# Shaping a minibinder against an archaeal PIN domain

The target is a PIN domain-containing protein from Candidatus Pacearchaeota. The binding site is mostly helical, with adjoining loops, and mixes hydrophobic side chains with charged and polar ones.

Target sequence: MLILPDTNFLIYLVKQKLFYQLDLFSPNYKFIVLDKIEEELEKLAVKNDNAKVVLSVLDTMKKDKIISIVKVEGKADNAIIKTAEKHKTENFAVATLDKELINRLKKIHVKIIIIRARKKLEYF

Starting binder, a helical protein of 88 residues: NRDERLLATLRRHALAQLLLALLDGEEVTEEDVREEMKELFQFLIKNNPSYREYREDPEAYRRILRRIDPSVKRLYEEIERIAERIRQ

All structures and effects on binding described here come from computation, not experiment. Each candidate carries one or two mutations in the binder and is compared with the template, the best design so far.

## Helix 1 and its neighbors

The first candidate, L7I, alters a helix 1 leucine that has no steady contact with the target. The mutation is predicted to render the binder neither more nor less potent. Ile7 makes no steady contact either, and the starting design remains the template.

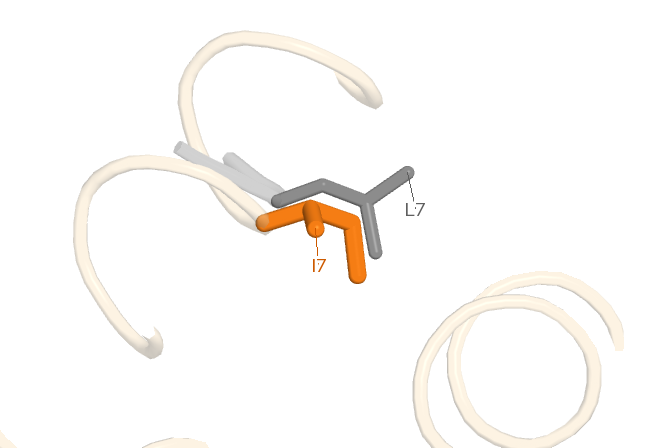
L7I, with no target residue near enough to draw; close-ups show the old side chain in gray, the new in orange and target residues in blue. Each close-up shows one of several predicted models, with close polar atoms joined by dashes; the discussion ignores those that don't recur across predictions.

Q17E+I82T changes Gln17, which lies against target Lys17, and Ile82 of helix 4, which grazes target Ser56. Predicted affinity decreases relative to the template. Both contacts persist, and binder Arg5 gains hydrogen bonds to the target backbone, but Glu17 forms no salt bridge with the lysine. The contacts do not explain the loss.

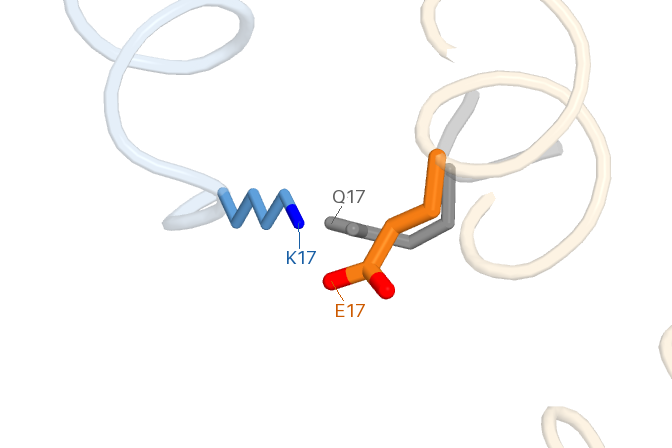
Q17E beside target Lys17.

R12E reverses the charge of Arg12, which forms a salt bridge with target Asp64. The computed binding call is a large loss. The variant cannot be placed reliably on the target, probably because an attraction to Asp64 has become a repulsion between carboxylates.

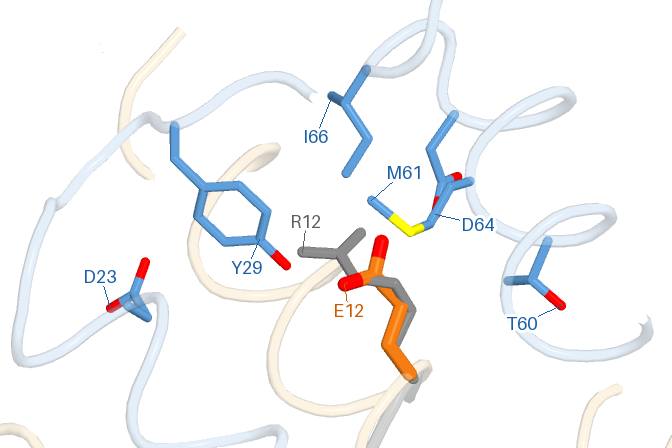
R12E with target Asp23, Tyr29, Thr60, Met61, Asp64 and Ile66.

In R11Q+L40G, Arg11 has no steady target contact, while Leu40 of helix 2 rests on target Tyr20. Our model suggests that the pair hinders recognition of the target. Gly40 hardly reaches the ring, and binder Thr9 loses its hydrogen bond to target Asp23. Glycine removes a hydrophobic side chain and tends to destabilize helices, so it is the likelier cause, though the mutations are not separated.

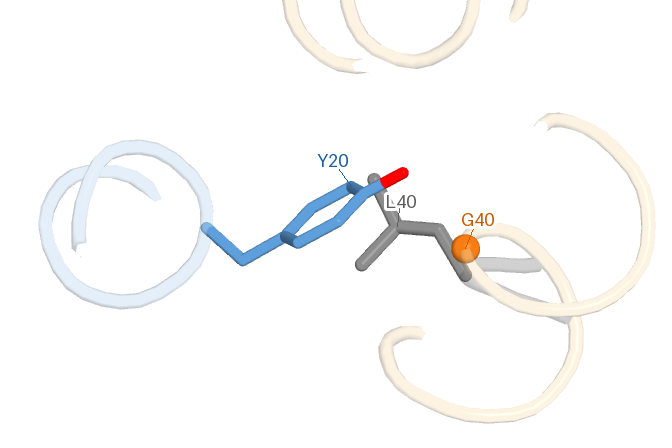
L40G beside target Tyr20.

L15F+N47Q replaces Leu15, which packs against target Ser56, and Asn47 of helix 2, which has no steady partner. In the prediction, this variant looks like a better binder than the template. Phe15 spans target Ser56, Val57 and Thr60, Gln47 brushes target Leu24, and binder Arg12 now reaches target Val57. The broad ring plausibly covers more of the target helix than leucine can. Both mutations enter the template.

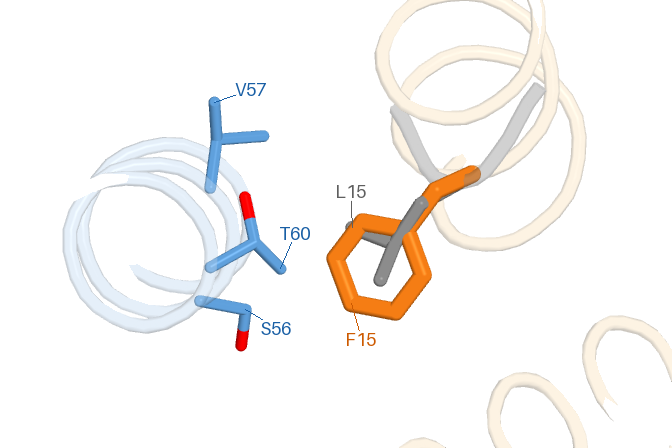
L15F with target Ser56, Val57 and Thr60.

## The hydrophobic patch and its polar rim

R12L+A16W changes two residues of helix 1. Arg12 now lies along target Phe19, Val57 and Met61 while pairing with Asp64, and Ala16 lightly touches target Val53 and Val57. The pair is predicted to render the binder far less potent, and no dependable binding geometry emerges. Leucine cannot form the salt bridge, and tryptophan may not fit in the space alanine occupies; either could be enough.

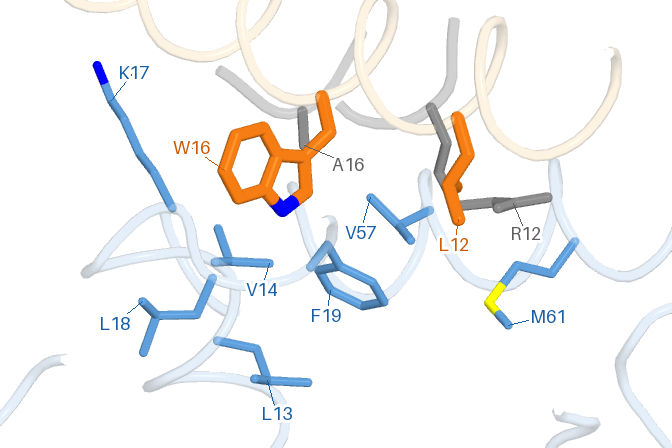
R12L+A16W among target residues including Val14, Phe19, Val57 and Met61.

A8V+T9K alters Ala8, which grazes target Asp64, and Thr9, which hydrogen-bonds to target Asp23. Modelled affinity falls sharply against the template. Val8 still only grazes Asp64, while Lys9 forms a salt bridge with Asp23 and a hydrogen bond to the backbone of target Pro27. However, binder Arg5 loses its hydrogen bond to target Asn28, and binder Asn48 leaves target Leu24. A new salt bridge evidently need not pay for disturbances around it.

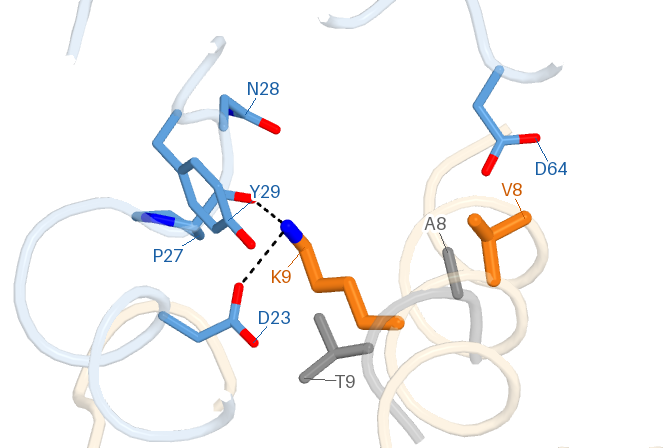
A8V+T9K with target Asp23, Pro27, Asn28, Tyr29 and Asp64.

L20N puts a polar side chain in place of Leu20, which packs against target Asp49 and Val53. The predicted binding call is a large loss. Asn20 keeps contact with Val53 and hydrogen-bonds to the backbone of target Val14, but this probably does not repay the cost of shielding an amide from water and losing leucine's nonpolar surface.

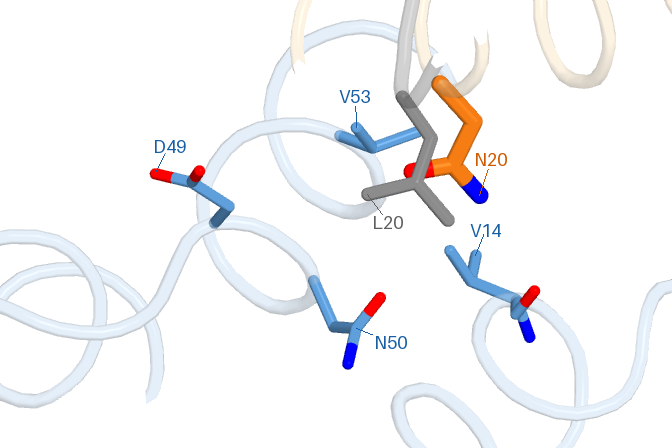
L20N with target Val14, Asp49, Asn50 and Val53.

L40I+I82S changes Leu40, on target Tyr20, and Ile82, at the edge of target Ser56. Our model suggests that the pair severely hinders recognition. Ile40 has no steady hold on the target, while Ser82 still skims Ser56. Lost packing on the tyrosine may be responsible, or serine may support the binder's own fold less well than isoleucine.

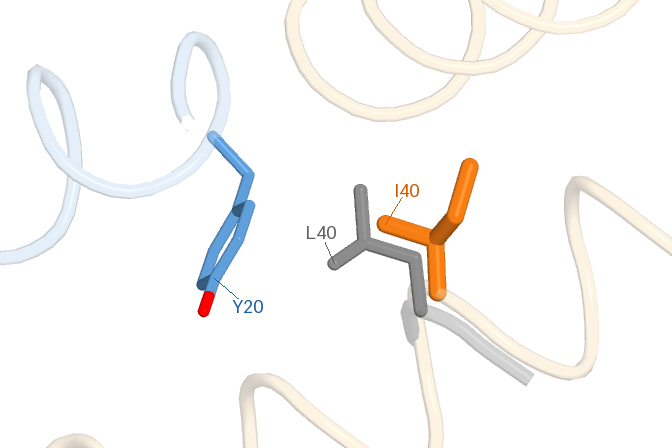
L40I beside target Tyr20.

L19E+L20Q replaces the two leucines that sit on target Val53, with Leu20 also touching target Asp49. By computation, the variant looks like a much worse binder than the template. Its position on the target is uncertain. As with L20N, polar groups seem poorly suited to covering this valine.

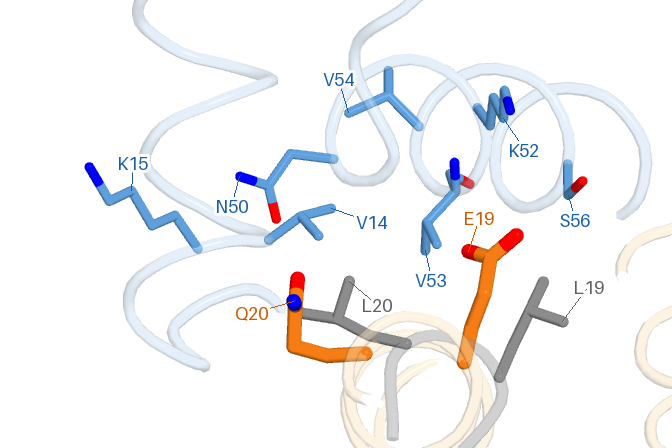
L19E+L20Q laid onto the template's pose, with target residues including Val14, Lys15, Asn50, Lys52 and Val53.

F15A removes the ring that spans target Ser56, Val57 and Thr60. The mutation is predicted to render the binder far less potent. Ala15 makes no steady contact, and binder Arg12 shifts away from target Met61 and onto Thr60. This single mutation shows the importance of the side chain at position 15, which may also help to position the arginine.

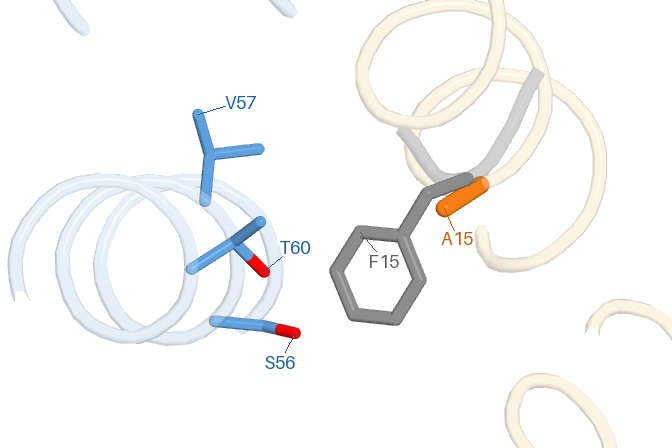
F15A with target Ser56, Val57 and Thr60.

R5W+H13M changes Arg5, which hydrogen-bonds to target Asn28, and His13, which in this template only brushes target Tyr20. Predicted affinity decreases steeply. Trp5 lies against target Pro27, Asn28 and Tyr29 without the hydrogen bond, and Met13 packs on Tyr20. Meanwhile, binder Thr9, Arg12 and Leu40 lose their packing against target Asp23, Val57 and Tyr20, respectively. The new contacts appear to come at the expense of the existing fit.

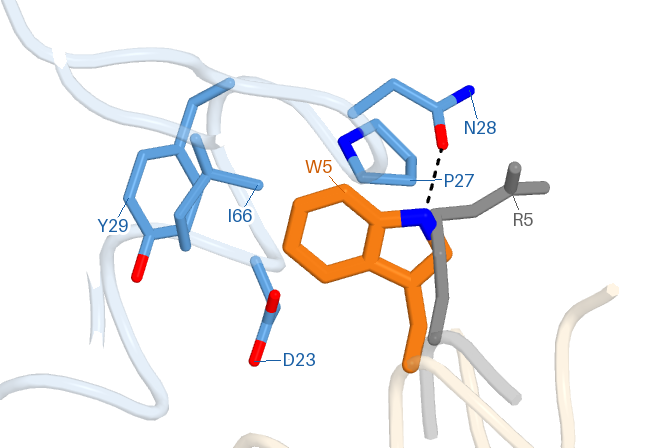
R5W with target Asp23, Pro27, Asn28, Tyr29 and Ile66.

## The flanking helices and the face of helix 1

L40V shortens the helix 2 leucine that rests on target Tyr20. The computed binding call is a gain. Val40 keeps that contact, and binder Tyr51, in the following loop, now packs against target Asp23. The smaller side chain may let this region settle closer. Branching alone is an unlikely explanation, since isoleucine branches in the same way and lost the contact, albeit alongside I82S. L40V joins the template.

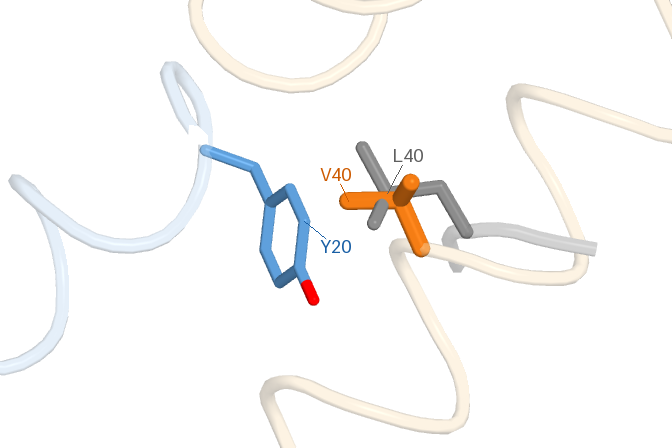
L40V beside target Tyr20.

R74S+I86L lies in helix 4, where Arg74 has no steady target contact and Ile86 packs against target Lys52. Our model suggests that the pair enhances recognition of the target. Ser74 remains without a partner, and Leu86 only grazes target Lys52 and Ser56, so the contacts offer no explanation. Both mutations are carried forward.

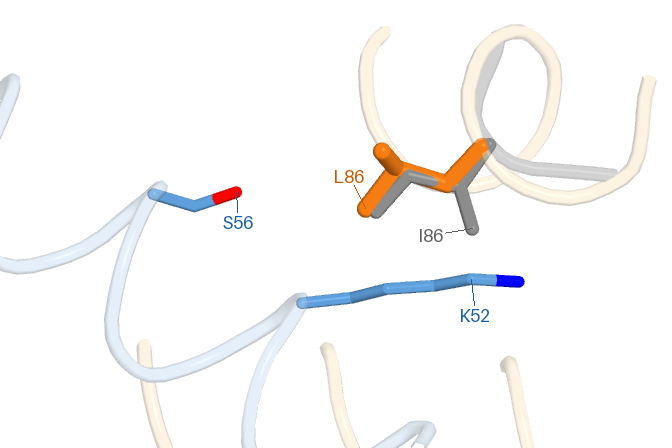
I86L with target Lys52 and Ser56.

A16W+I82H enlarges Ala16, close to target Val53 and Val57, and replaces Ile82, close to target Ser56. The modelled variant looks like a far worse binder than the template, and it finds no reliable placement. This repeats the earlier result with Trp16, now with Arg12 intact. Crowding at position 16 is the simplest inference, although A16W is never tested alone.

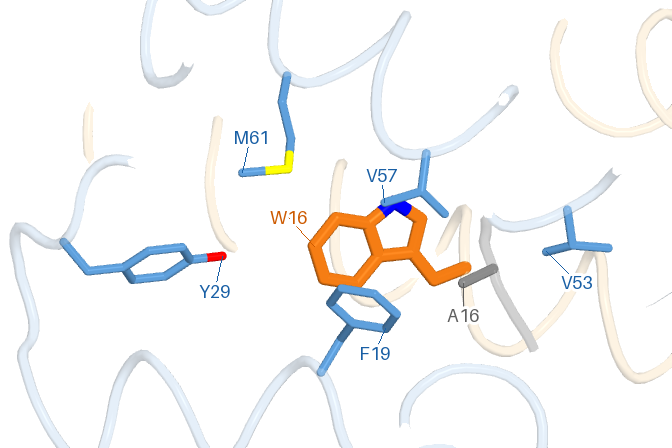
A16W with target Phe19, Tyr29, Val53, Val57 and Met61.

L7I returns on the current template, where Leu7 still has no steady target contact. This time it is predicted to render the binder less potent. Ile7 also stays clear of the target, but binder Asn48 loses a hydrogen bond to target Asp23. The effect is presumably indirect, and it shows that a mutation neutral in one background can be costly in another.

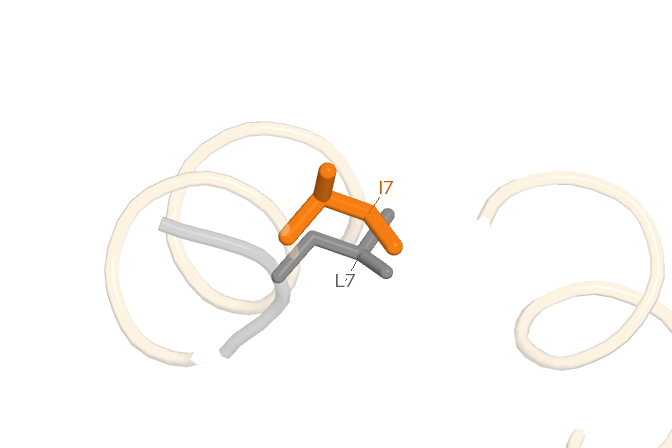
L7I, with no target residue within drawing range.

## The assembled interface

The best design combines L15F+L40V+N47Q+R74S+I86L. It is predicted to bind far better than the starting design, and its interface is modelled with confidence.

Final sequence: NRDERLLATLRRHAFAQLLLALLDGEEVTEEDVREEMKEVFQFLIKQNPSYREYREDPEAYRRILRRIDPSVKSLYEEIERIAERLRQ

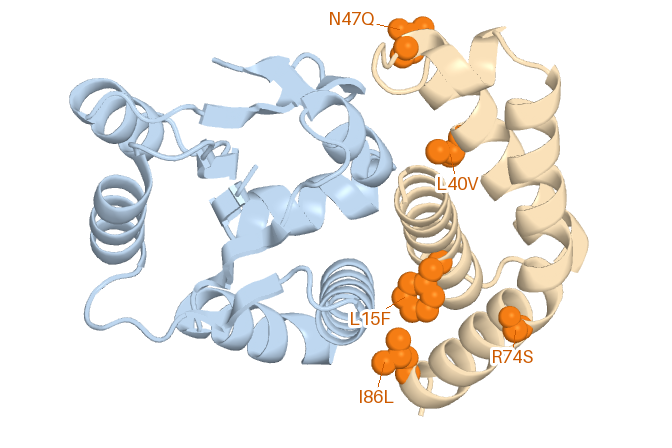
The final complex, with the target in pale blue, the binder in pale orange and side chains that differ from the start as orange spheres.

The predictions favor a binder whose first helix covers the target's hydrophobic patch. Position 15 suits an aromatic ring across target Ser56, Val57 and Thr60, and leucines at 19 and 20 suit target Val53. Arginine at 12 serves twice, laying its chain along target Phe19, Val57 and Met61 and pairing its charge with Asp64. Position 16 probably needs to stay small.

At the rim, the favored design keeps hydrogen bonds from binder Arg5 to target Asn28, and from binder Thr9, Asn48 and Tyr51 to target Asp23. Helix 2 supplies hydrophobic cover, with Val40 and Phe43 on target Tyr20 and Leu44 on target Leu24.

The predictions argue against an acid at position 12, alanine at 15 and polar side chains over target Val53. With less certainty, because these mutations come in pairs, they also disfavor tryptophan at 16, glycine or isoleucine at 40, polar replacements for Ile82, and larger residues at 5 or 9 that add contacts while displacing established ones.